Design review of a minibinder against an archaeal ASCH domain protein

The target was an ASCH domain-containing protein from Archaea.

Target sequence: MRFDVECVKQCLIEKGKVFTVRSYCLANANVYVDGVGICRRIRGFEVKQKSDLKKFVKLSGFGSVEEWWDKVSEFYGNKRKWLYLVKRL

The starting design was a helical minibinder of 90 residues.

Starting sequence: QKDEEKLLGSAELKFIRKYLDFADEVKDAYYANGGDEKDRKAIEALIAFFEALREKYEASEPEDEAAKRRKKLILMLIEDEIEMLKFILA

The site ran across a face of the target's strands, where hydrophobic Phe19, Ile42, Phe45 and Leu85 lay among positively charged Lys17, Arg40, Arg43 and Lys87. A neighbouring helix added Asp52, Lys55 and Phe56. The binder met this surface mainly with its second and fourth helices.

All structures and outcomes here were computed, and none was checked by experiment. A script chose the changes and applied them to the current lead, initially the starting design.

Design 1. Isoleucine went in place of Asp80 and tyrosine in place of Leu89, both on the binder's fourth helix. Asp80 had formed a salt bridge with target Arg40, hydrogen-bonded to Asn28 and rested against Ile42, while Leu89 had only grazed Lys55. In short, predicted binding was far worse. Ile80 lay against target Arg40, Ile42 and Lys87 without any polar bond, and Tyr89 still only grazed Lys55. Binder Lys27 also lost its hydrogen bond to the target backbone. Removing the acid beside Arg40 was a likely cause, though the changes were not separated.

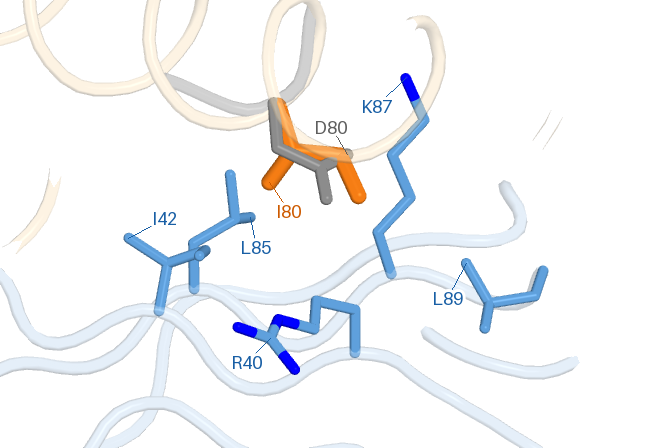
Isoleucine in place of Asp80 near target Arg40, Ile42 and Lys87, with the old binder laid onto the new pose, the old side chain gray, the new one orange and target residues blue. Dashes in these pictures mark polar contacts in a single prediction; only those that persist from model to model count as bonds in the text.

Design 2. On the second helix, serine went in place of Asp24 and leucine in place of Tyr31. Asp24 had made a salt bridge with target Arg43, and Tyr31 had lain against Phe45 and Asp52. The predicted outcome was little change in affinity, and the lead stood. Ser24 had no steady contact, and Leu31 kept only target Phe45. Unless the changes offset each other, neither the salt bridge nor the aromatic ring seemed essential.

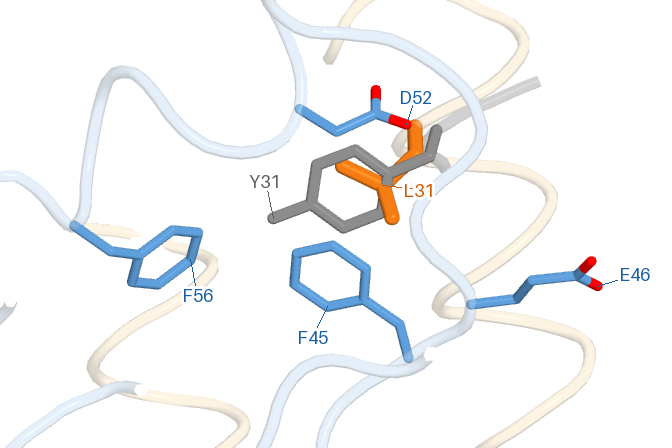
Leucine in place of Tyr31, with target Phe45, Glu46, Asp52 and Phe56.

Design 3. Serine went in place of Asp80 and aspartate in place of Glu83. Asp80 had engaged target Asn28, Arg40 and Ile42, while Glu83 had formed salt bridges with Lys17 and Lys87 and packed against Leu85. Computed affinity was far lower than the current lead's. Ser80 touched only target Ile42, and Asp83 kept only the Lys87 salt bridge. Both side chains were shorter and serine was uncharged, which probably left this basic surface poorly matched.

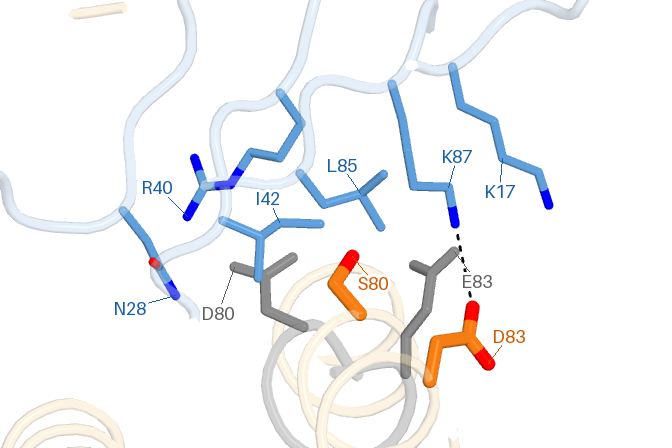
Serine in place of Asp80 and aspartate in place of Glu83, with target Lys17, Asn28, Arg40 and Lys87.

Design 4. Methionine went in place of Glu83, which had bridged target Lys17 and Lys87, and valine in place of Ile88, which had packed against target Phe45. The variant looked like a worse binder in the model. Met83 preserved the packing against target Leu85 and Lys87 but could form no salt bridges. Val88 kept a backbone hydrogen bond to target Lys55 but no longer reached Phe45. Either loss could have been responsible.

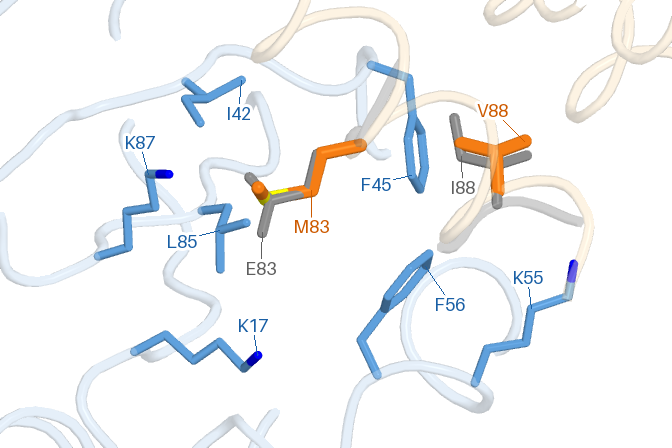
Methionine in place of Glu83 and valine in place of Ile88, with target Lys17, Phe45, Leu85 and Lys87.

Design 5. Aspartate went in place of Glu83 alone, at the position that had touched target Lys17, Leu85 and Lys87. Modelled affinity worsened. Asp83 held the Lys87 salt bridge but lost Lys17 and the packing, so charge without glutamate's extra methylene appeared insufficient. The drop was smaller than in design 3, suggesting that Ser80 had added a cost there.

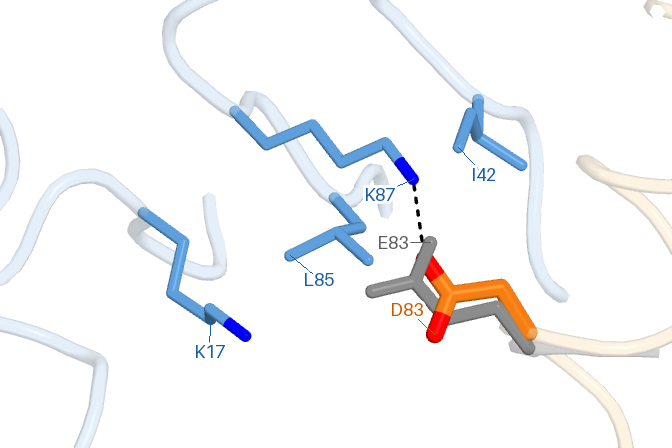
Aspartate in place of Glu83, with target Lys17, Ile42, Leu85 and Lys87.

Design 6. Arginine went in place of Lys27, which had hydrogen-bonded from the second helix to the backbone of target Gly44. Predicted binding moved downward. Arg27 kept that bond but sat close to the like charge of target Arg43. The bulkier guanidinium group may have been harder to accommodate there than lysine's amine.

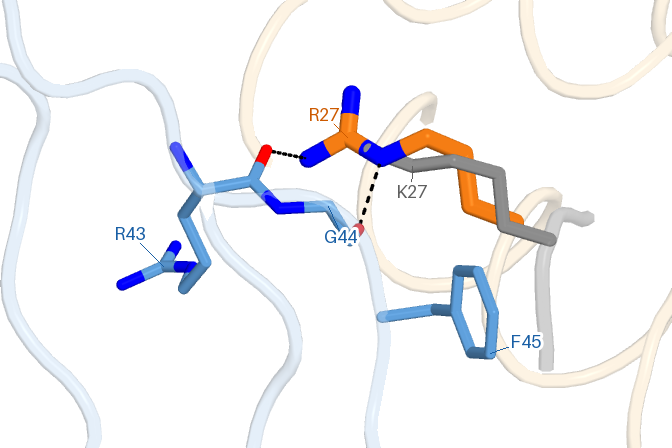
Arginine in place of Lys27, with target Arg43, Gly44 and Phe45.

Design 7. Tyrosine went in place of Asp24, the partner of target Arg43, and glutamate in place of Lys27, the donor to the target's Gly44 backbone. Summed up briefly, the binding prediction was much worse. Tyr24 lay against target Arg43, Glu27 only brushed Gly44 and Phe45, and binder Met84 lost touch with target Leu85. Glutamate cannot donate a hydrogen bond to a backbone carbonyl, a plausible explanation, although tyrosine's bulk may also have mattered.

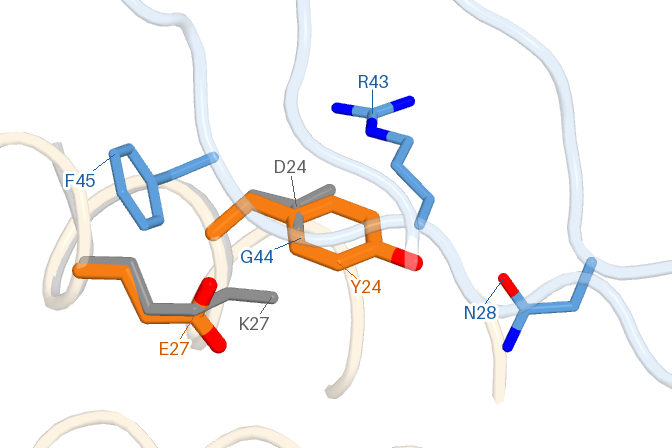
Tyrosine in place of Asp24 and glutamate in place of Lys27, with target Arg43, Gly44 and Phe45.

Design 8. Asparagine went in place of Asp24, which had formed the salt bridge with target Arg43. The predicted outcome was a gain of affinity, and this became the current lead. Asn24 packed against Arg43 without pairing charges. An exposed salt bridge can return little once the cost of shedding water is paid, but the contacts alone did not explain the gain.

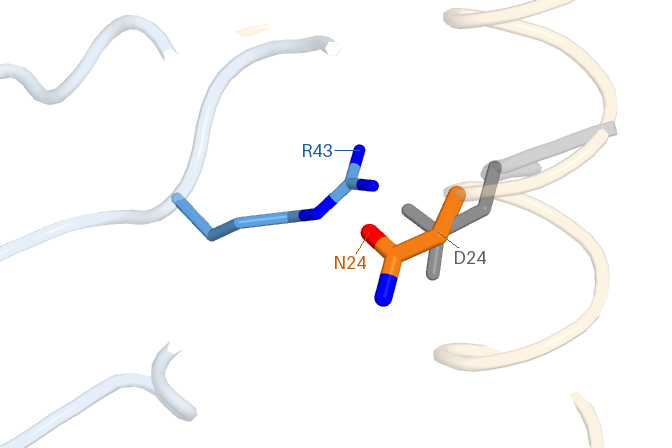
Asparagine in place of Asp24, beside target Arg43.

Design 9. Phenylalanine went in place of Leu77 and serine in place of Ile88, both on the fourth helix. Leu77 had skimmed target Asn28 and Arg40, and Ile88 had rested on Phe45. Computed affinity was far lower than the current lead's. Phe77 packed against target Asn28, and binder Asp80 lost its hydrogen bond to that residue. Ser88 kept the backbone bond to target Lys55 but left Phe45, and binder Tyr31 parted from target Asp52. Crowding at 77 and lost hydrophobic contact at 88 were both plausible causes.

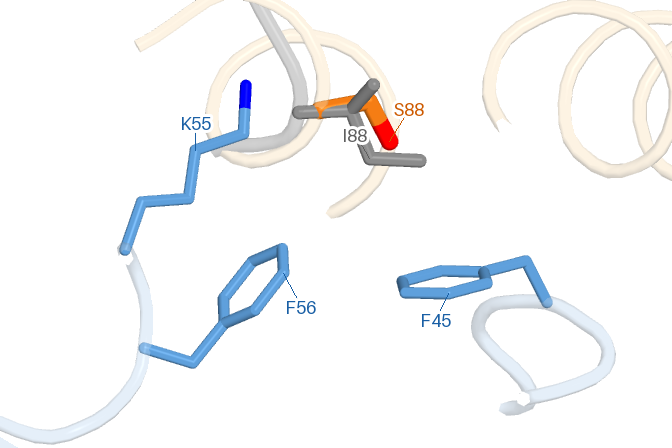
Serine in place of Ile88, with target Phe45, Lys55 and Phe56.

Design 10. Valine went in place of Tyr31 and glutamine in place of Met76. In the current lead, Tyr31 had touched target Phe45, Asp52 and Phe56, and Met76 had lain against target Arg40. The variant looked like a better binder in the model, and both changes were carried forward with Asn24. Val31 kept target Phe45 and Asp52, while Gln76 kept the packing and added a hydrogen bond to Arg40. An amide suits an arginine neighbour and may have helped, but neither change was tried alone.

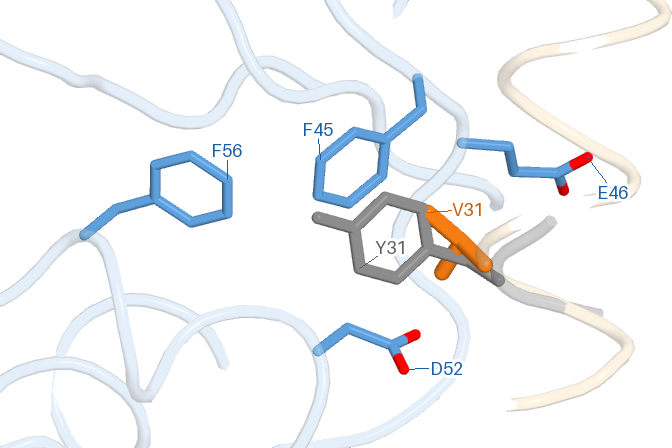
Valine in place of Tyr31, with target Phe45, Glu46, Asp52 and Phe56.

Design 11. On the third helix, asparagine went in place of Asp39 and threonine in place of Glu51, neither of which had made steady contact with the target. Modelled affinity was roughly maintained, and the lead stood. The new residues made no steady contact either, which probably explained the tolerance.

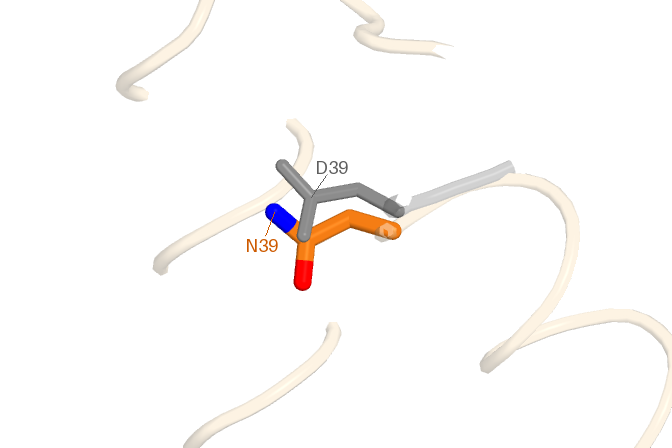
Asparagine in place of Asp39, with no target residue close enough to be drawn.

Design 12. Tryptophan went in place of Asp80, which had bonded to target Asn28 and Arg40 and packed against Ile42. Predicted binding moved sharply downward. Trp80 lay against Arg40 and Ile42 but made neither polar bond, and binder Lys27 lost its hydrogen bond to target Gly44. This single change suggested that a large ring could not substitute for the small acid and could disturb the second helix's contacts too.

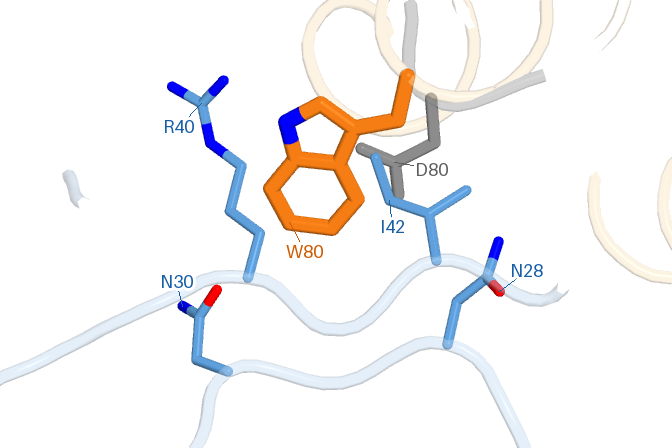
Tryptophan in place of Asp80, with target Asn28, Asn30, Arg40 and Ile42.

Design 13. Arginine went in place of Glu4, on the first helix, and valine in place of Asp80. Both acids had formed salt bridges with target Arg40 in the current lead. In short, predicted binding was far worse. Arg4 made no steady contact, and Val80 touched target Arg40, Ile42, Leu85 and Lys87. Binder Lys27 lost its bond to target Gly44, and binder Asp28 lost a salt bridge with target Arg43. Broader hydrophobic contact apparently did not make up for the lost polar bonds.

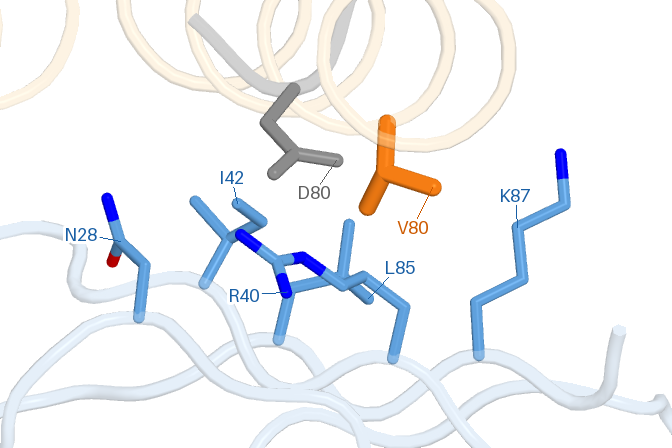
Valine in place of Asp80, with target Asn28, Arg40, Ile42, Leu85 and Lys87.

Design 14. Asparagine went in place of Lys2, a first-helix residue without steady target contact. The predicted outcome was essentially unchanged affinity, and the change was not kept. Asn2 also stayed clear of the target, so the position probably contributed little.

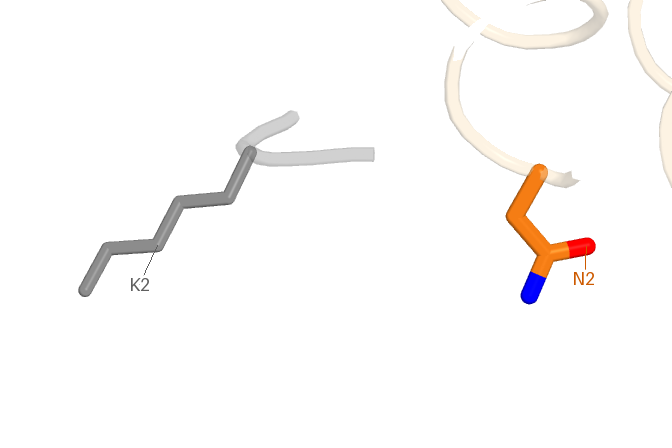
Asparagine in place of Lys2, with the old binder laid onto the new pose and no target residue close enough to be drawn.

Design 15. Asparagine again went in place of Lys2, now with alanine in place of Phe87, which had packed against target Phe19, Leu59 and Leu85. Computed affinity was similar to the current lead's, and neither change was kept. Ala87 only grazed target Phe19, Lys55 and Phe56. Salt bridges from binder Asp28 to target Arg43 and from binder Glu83 to target Lys17 also disappeared. The contacts did not explain this tolerance, but it suggested that the ring and those bridges were dispensable here.

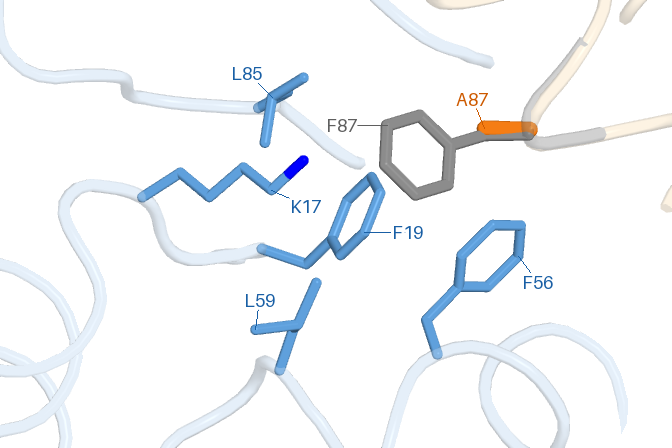
Alanine in place of Phe87, with target Phe19, Phe56, Leu59 and Leu85.

Design 16. Glutamate went in place of Asp80 and tyrosine in place of Met84. Asp80 had engaged target Asn28, Arg40 and Ile42, while Met84 had nestled among Phe19, Ile42, Arg43, Gly44 and Leu85. The variant looked like a far worse binder in the model. It could not be placed on the target with confidence, so no new contacts could be assigned. A longer acid or a rigid ring may have overfilled the site, but the two effects could not be separated.

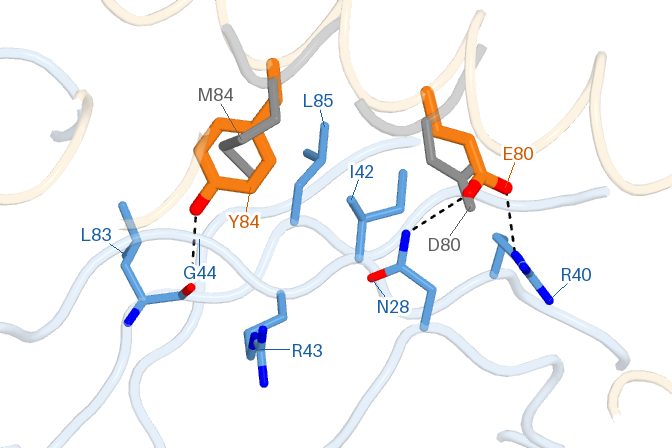
Glutamate in place of Asp80 and tyrosine in place of Met84, with target Asn28, Arg40, Ile42, Gly44 and Leu85.

The best overall was design 10, carrying Asn24, Val31 and Gln76. Its modelled interface was confident, and its predicted binding was far better than the starting design's.

Final sequence: QKDEEKLLGSAELKFIRKYLDFANEVKDAYVANGGDEKDRKAIEALIAFFEALREKYEASEPEDEAAKRRKKLILQLIEDEIEMLKFILA

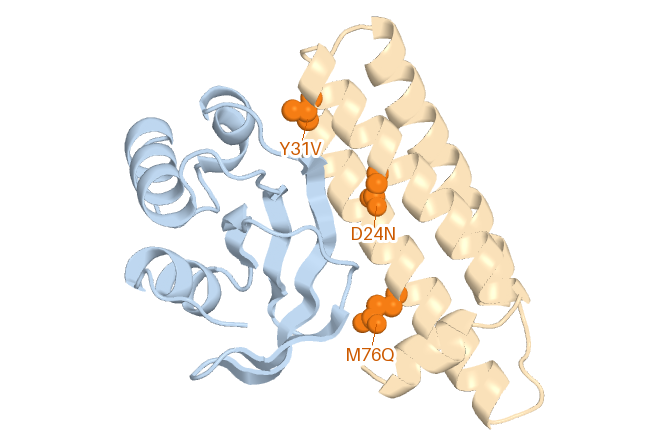
The whole final complex, with the target pale blue, the binder pale orange and the side chains that differ from the start as orange spheres.

Against this target, the predictions favored a fourth helix that met basic residues with acids of suitable length. Aspartate at binder position 80, facing target Arg40 and Asn28, had the strongest support: every design that replaced it fared far worse, although only tryptophan was tried alone. Position 83 favored glutamate, long enough to pack against target Leu85 while pairing with Lys87. Flexible methionine at 84 and isoleucine at 88 covered the target's hydrophobic patch and appeared worth keeping, though both were altered only alongside other changes.

On the second helix, the predictions favored lysine at 27, bonding to the target's Gly44 backbone, and neutral asparagine at 24, beside target Arg43. Valine at 31 against target Phe45 and glutamine at 76 against target Arg40 were favored as a pair. Binder positions 2, 39, 51 and 87 tolerated the changes tried. The predictions argued against hydrophobic or bulky residues at 80, a shorter acid at 83 and arginine at 27, and less directly against glutamate at 27 or a smaller side chain at 88.